Minibinder variants against dihydrofolate reductase

The target is dihydrofolate reductase from Enterobacteriaceae.

Target sequence: MRMIAAVGRNFEIGRGNELPWKCSADLRLFRELTHGFTVIMGRKTAQSLGKPLPGRRNVMLTRSQGIEVPQGIQSASVERCLREFPNAWVIGGSAVYEAMLSHVTEVWLSHINVEVPDADAFFPFEAMRQMGFEAVDVVNEFIGDDNSPSFKQIVYRKMK

Starting binder: MTLLEELEKFLKKYGSGFIINLELLVSEEDFEKVKNFLAKHKIPSFITRVRIGKNFRVRLEVIP

Predicted complex (target, then binder):
Amino acid sequence: MRMIAAVGRNFEIGRGNELPWKCSADLRLFRELTHGFTVIMGRKTAQSLGKPLPGRRNVMLTRSQGIEVPQGIQSASVERCLREFPNAWVIGGSAVYEAMLSHVTEVWLSHINVEVPDADAFFPFEAMRQMGFEAVDVVNEFIGDDNSPSFKQIVYRKMK
Amino acid sequence: MTLLEELEKFLKKYGSGFIINLELLVSEEDFEKVKNFLAKHKIPSFITRVRIGKNFRVRLEVIP
Repeated sequence: MRMIAAVGRNFEIGRGNELPWKCSADLRLFRELTHGFTVIMGRKTAQSLGKPLPGRRNVMLTRSQGIEVPQGIQSASVERCLREFPNAWVIGGSAVYEAMLSHVTEVWLSHINVEVPDADAFFPFEAMRQMGFEAVDVVNEFIGDDNSPSFKQIVYRKMK
Repeated sequence: MTLLEELEKFLKKYGSGFIINLELLVSEEDFEKVKNFLAKHKIPSFITRVRIGKNFRVRLEVIP
């Protein structure tokens, strides 16, 4: 099981229920990496989708019964996800990253070269580092322009 | 003609209206020069690399 996120310079992942930037280059990488896989997301993320992400099994992580599940998205517990979807990508948001961080083998972060001063959601980067995840490879770089921020996509793995 | 001169000439000729894919074999120093050239001229590009001995095989996708 792997984790993927795009983060700002201060590990921002959201403001309100939206991404705080537009980066089509990173969205292209996200689609290419996750296509054909199961994707695991939190309720807020599942509710913010206009429709399920195409070409991927969409799973909303929940511990609660009676929560409305958007059409085309299935719900599952952590335990079920680990048993049935061992090759899934965890795609956010903050609470789901925190809940799943101890269960993933790799974290793929796109470090987007922007700051969002009024961000209200963050990737748990310090917790990830405290678990022993270290940067092992820069797998993609994007050189931007005035309209498109630059980024590096870095893979983090637990070192013994 | 240097790698950067070849890249500039190529992009002037073909760099409008097309996505361009290049594969380069370069030193680490020349790889950094390519990155700095693209950043300076604000040329949106994906860059990946694989080490081949003391050099890198670099794949560059230029997005005009």

All structures and binding outcomes here come from computation, not from measurement.

Mutant 1. T48N is expected to be a stronger binder than the start and becomes the current lead. In the binder's second strand, T48 only rests against target N140. Asparagine hydrogen bonds to N140 and to the backbone of target V139, while neighbouring binder R49 gains hydrogen bonds to the target backbone at V138 and V139. The amide probably helps fasten this end of the strand pairing.

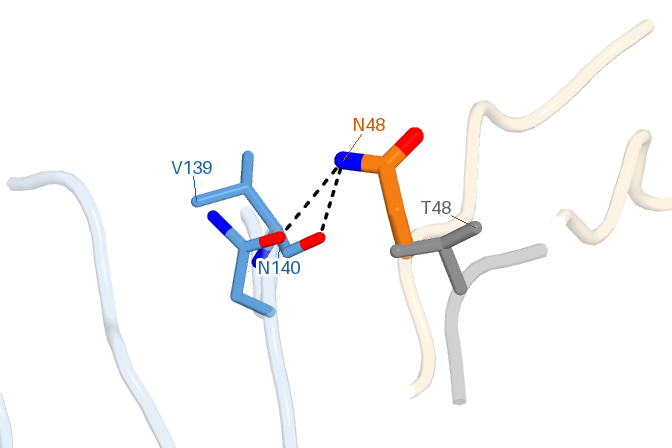
T48N, with the old side chain in gray, the new one in orange and target V139 and N140 in blue. Only one of the repeated predictions is pictured each time, with dashes for its possible hydrogen bonds; the discussion ignores those that don't recur across predictions.

Mutant 2. L22Y leaves predicted binding about the same, and the current lead stays. Neither leucine nor tyrosine at this binder loop position keeps a steady contact with the target. Binder K35 gains a contact with target I143, to no evident benefit.

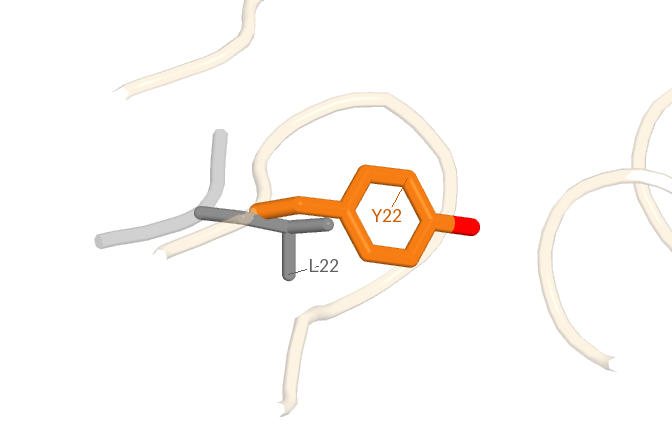
L22Y, with no target residue near enough to draw.

Mutant 3. F46R is expected to be a weaker binder and is dropped. F46, in the binder's second strand, lies against target A25, R28 and F142, whereas the arginine mutant cannot be placed reliably. A positive charge likely fits poorly on a largely nonpolar patch bordered by the target's own arginine.

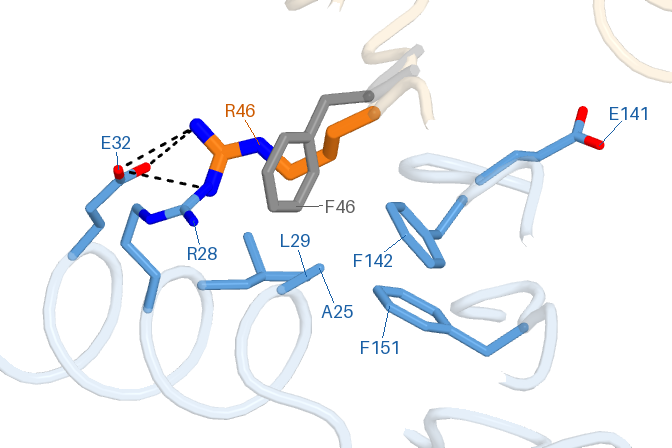
F46R among target residues including A25, R28, F142 and F151.

Mutant 4. With F46D/R49V, a much weaker binder is expected, and neither mutation is kept. No dependable binding mode emerges. Aspartate puts a short, charged group where the ring covered target A25 and F142, and valine shortens binder R49, which touched target V138 and hydrogen bonded to the target backbone. Either change could be responsible.

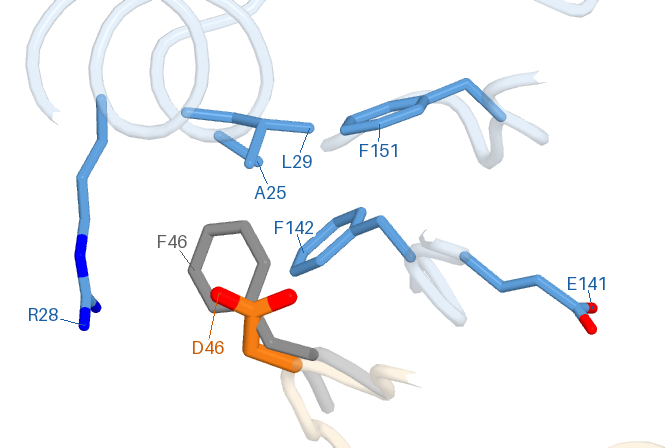
F46D laid onto the earlier design's pose, near target A25, R28, F142 and F151.

Mutant 5. L3P/F46M is predicted to bind more strongly and takes over as the current lead. Methionine keeps the contacts with target A25 and F142 and trades R28 for F151, so a flexible nonpolar chain appears acceptable on this patch. Binder position 3, in the first helix, has no lasting target contact before or after. The gain cannot be assigned to either mutation alone.

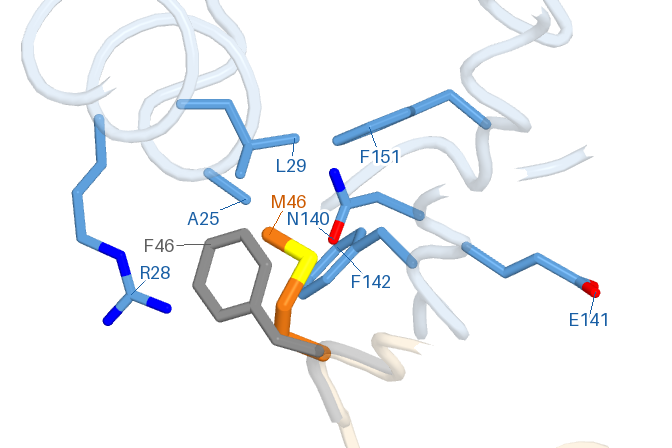
F46M with surrounding target residues, including A25, R28, F142 and F151.

Mutant 6. P44K gives what is expected to be a stronger binder, and it is carried forward. Proline in this binder loop touches target F142 and D145. Lysine keeps both and adds G144, while binder S45 settles against target I143. A freer backbone may help, as may a positive charge near the target's acidic D145 and D146, although K44 forms no salt bridge here.

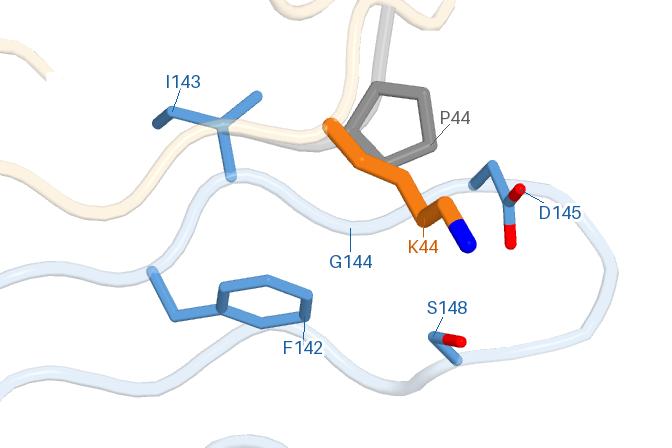
P44K beside target F142, I143, G144, D145 and S148.

Mutant 7. L38A is expected to weaken binding greatly, so leucine stays. From the binder's second helix, both side chains reach target I143. With alanine, however, binder S45 loses its packing against I143 and binder I47 its packing against target E141, while binder K44 exchanges packing for a salt bridge at target D145. The bulk of leucine seems to support the close fit around I143.

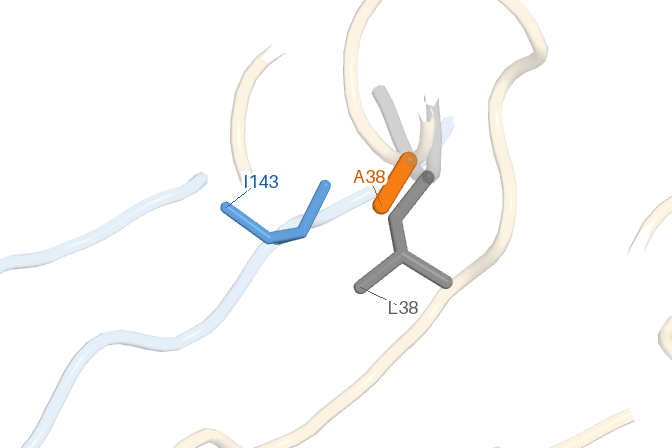
L38A next to target I143.

Mutant 8. For N48E/I63V the expectation is a weaker binder, and the current lead is unchanged. Glutamate only grazes target V139 and N140, without the hydrogen bonds asparagine made. Binder position 63, near the chain's end, has marginal contact with target F142 either way, and binder F31 gains a contact with target E141. Loss of the amide is the likelier cause, though the mutations are not separated.

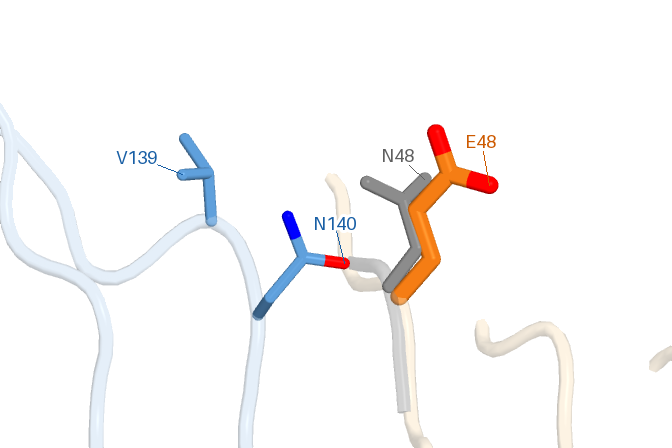
N48E alongside target V139 and N140.

Mutant 9. I47R is predicted to be a far weaker binder and is set aside. Binder I47 pairs its backbone with target E141 and lays its side chain against E141 and I143. With arginine, the binder's placement becomes uncertain. A compact, branched, nonpolar residue probably suits both the strand and the I143 surface better than a long charged one.

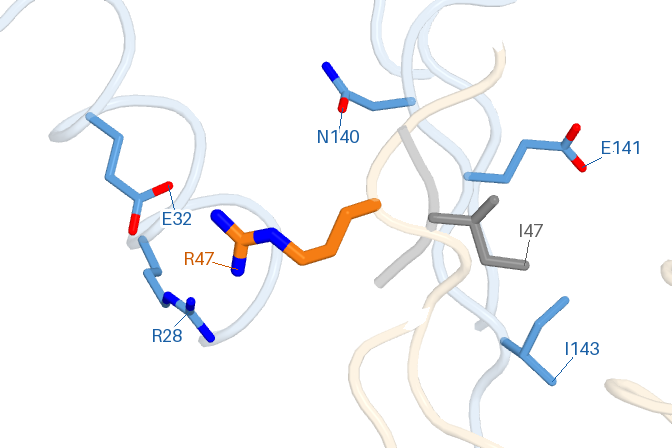
I47R laid onto the earlier design's pose, with target R28, E32, N140, E141 and I143.

Mutant 10. S45Y/E61D is expected to bind much more weakly and is not retained. In the current lead, binder S45 pairs its backbone with target I143, and binder E61, in the third strand, forms a salt bridge with target R28. The mutant has no trustworthy docked arrangement. Tyrosine may crowd the paired strands and aspartate may fall short of R28, but their shares are unknown.

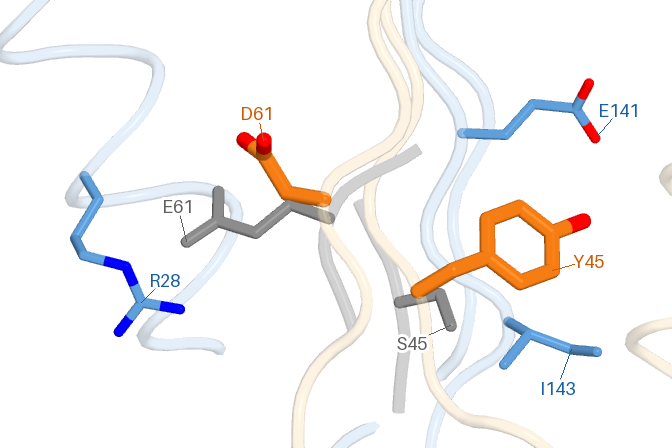
S45Y/E61D with target R28, E141 and I143.

Mutant 11. E6I/F31L/M46F is expected to be a stronger binder, and all three mutations enter the current lead. The restored phenylalanine contacts target A25, R28 and F142, where methionine was touching A25, L29, F142 and F151. Binder position 6 has no steady target contact, and position 31 loses a faint one with target E141. Binder K42, R49 and I63 gain contacts with target D145, V139 and F142, respectively. Since both directions of the swap at 46 come with other mutations, neither phenylalanine nor methionine is shown to be superior.

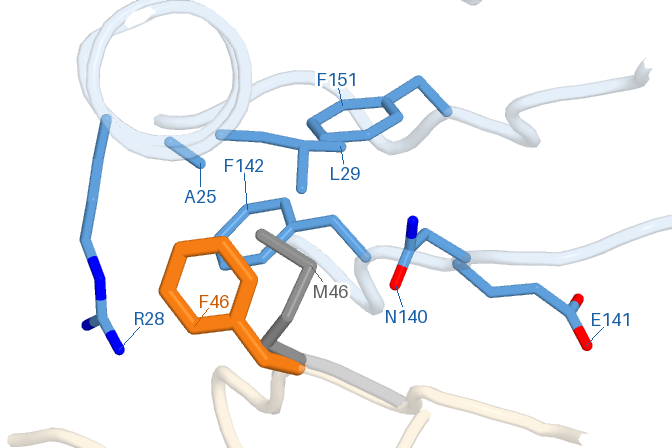
M46F amid target residues including A25, R28, L29, F142 and F151.

Mutant 12. L22Y, made on this background, is predicted to strengthen binding and joins the current lead. The binder loop residue still makes no steady target contact, and packing is lost between binder K44 and target G144 and between binder I47 and target E141. The contacts explain neither the gain nor the difference from mutant 2.

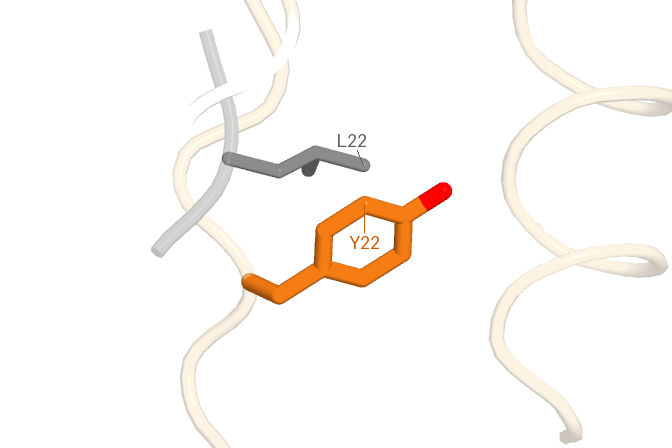
L22Y with the old binder laid onto the new pose and no target residue close enough to draw.

Mutant 13. E61W is expected to make a much weaker binder, so glutamate remains. Tryptophan gives up the salt bridge to target R28 and finds no stable contact in return. Binder F46 also leaves target A25, R28 and F142 for L29 and N140. This suggests that the salt bridge helps keep the neighbouring nonpolar contact seated.

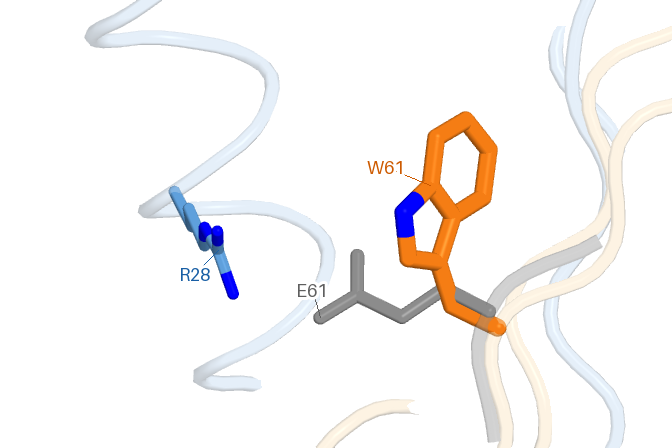
E61W and target R28.

Mutant 14. With S45L, predicted binding is far weaker, and the mutation is discarded. Binder S45 sits close against target I143 and shares a backbone hydrogen bond with it, while the leucine mutant cannot be positioned with confidence. Together with the tyrosine in mutant 10, this points to little room for a large side chain.

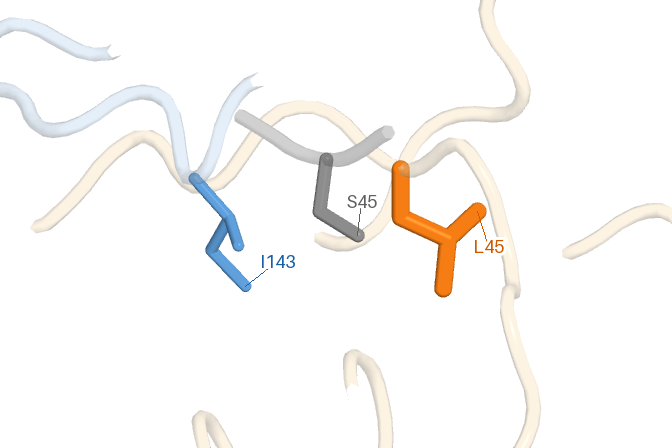
S45L beside target I143.

Mutant 15. N48K is expected to be a far weaker binder, leaving the current lead in place. Lysine merely brushes target V139 and N140, and binder K42 loses its contact with target D145. As with glutamate, the hydrogen bonds of asparagine disappear. The site seems to favor a short amide over a longer side chain of either charge.

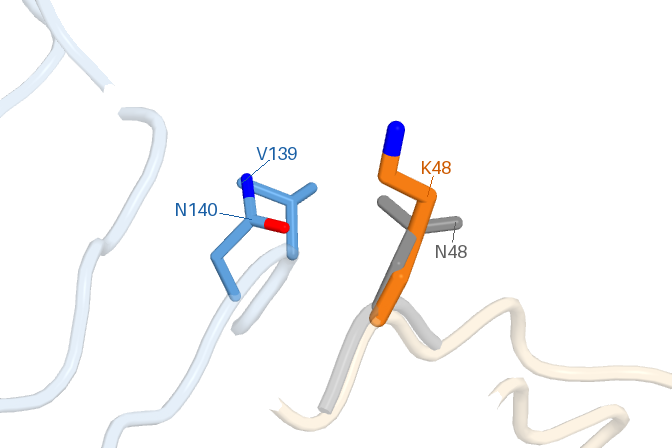
N48K near target V139 and N140.

Mutant 16. K44H is predicted to bind much more weakly and is not adopted. Histidine keeps the contacts with target F142 and D145, adds G144 and hydrogen bonds to D145. Binder K42, however, loses its contacts with target D145 and D146, including the salt bridge to D146. That loss, perhaps along with the reduced positive charge, plausibly outweighs the local gain.

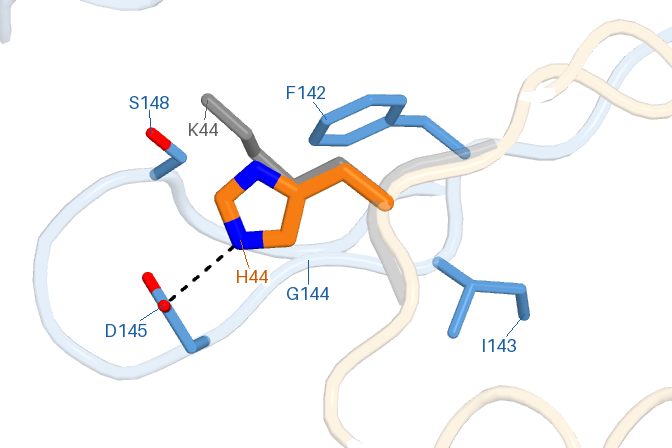
K44H with target F142, I143, G144, D145 and S148.

The best design overall is mutant 12, which carries L3P/E6I/L22Y/F31L/P44K/T48N. It is expected to be a much stronger binder than the start, and its interface is modelled with confidence.

Final binder: MTPLEILEKFLKKYGSGFIINYELLVSEEDLEKVKNFLAKHKIKSFINRVRIGKNFRVRLEVIP

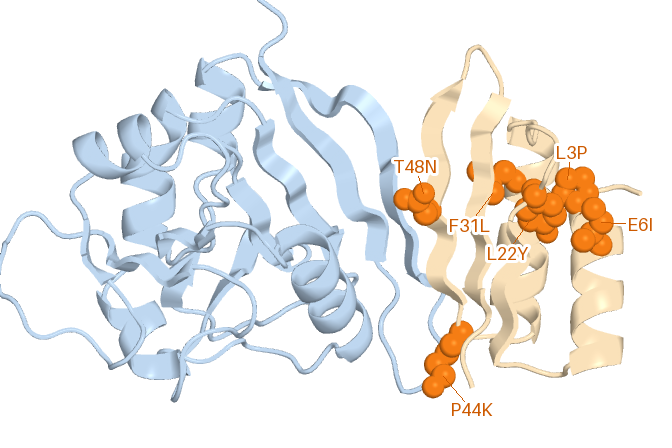
The whole final complex, with the target in pale blue, the binder in pale orange and side chains that differ from the start as orange spheres.

The predictions favor a binder whose second strand pairs with the target's, joining the backbones of binder S45, I47 and R49 to target I143, E141 and V139. Along that binder strand they prefer a small residue at 45, phenylalanine or methionine at 46, nonpolar isoleucine at 47 and hydrogen-bonding asparagine at 48. Binder L38 adds nonpolar bulk against target I143.

Complementary charges surround this core. The favored arrangement sets binder E61 against target R28 and binder K42 and K44 beside the target's acidic D145 and D146. Binder K35 and R49 also form salt bridges with target E141, and binder R51 with target D137, though none of these is tested alone. The predictions argue against charge at binder positions 46 to 48, bulk at 45, alanine at 38, histidine at 44 and losing the salt bridge at 61.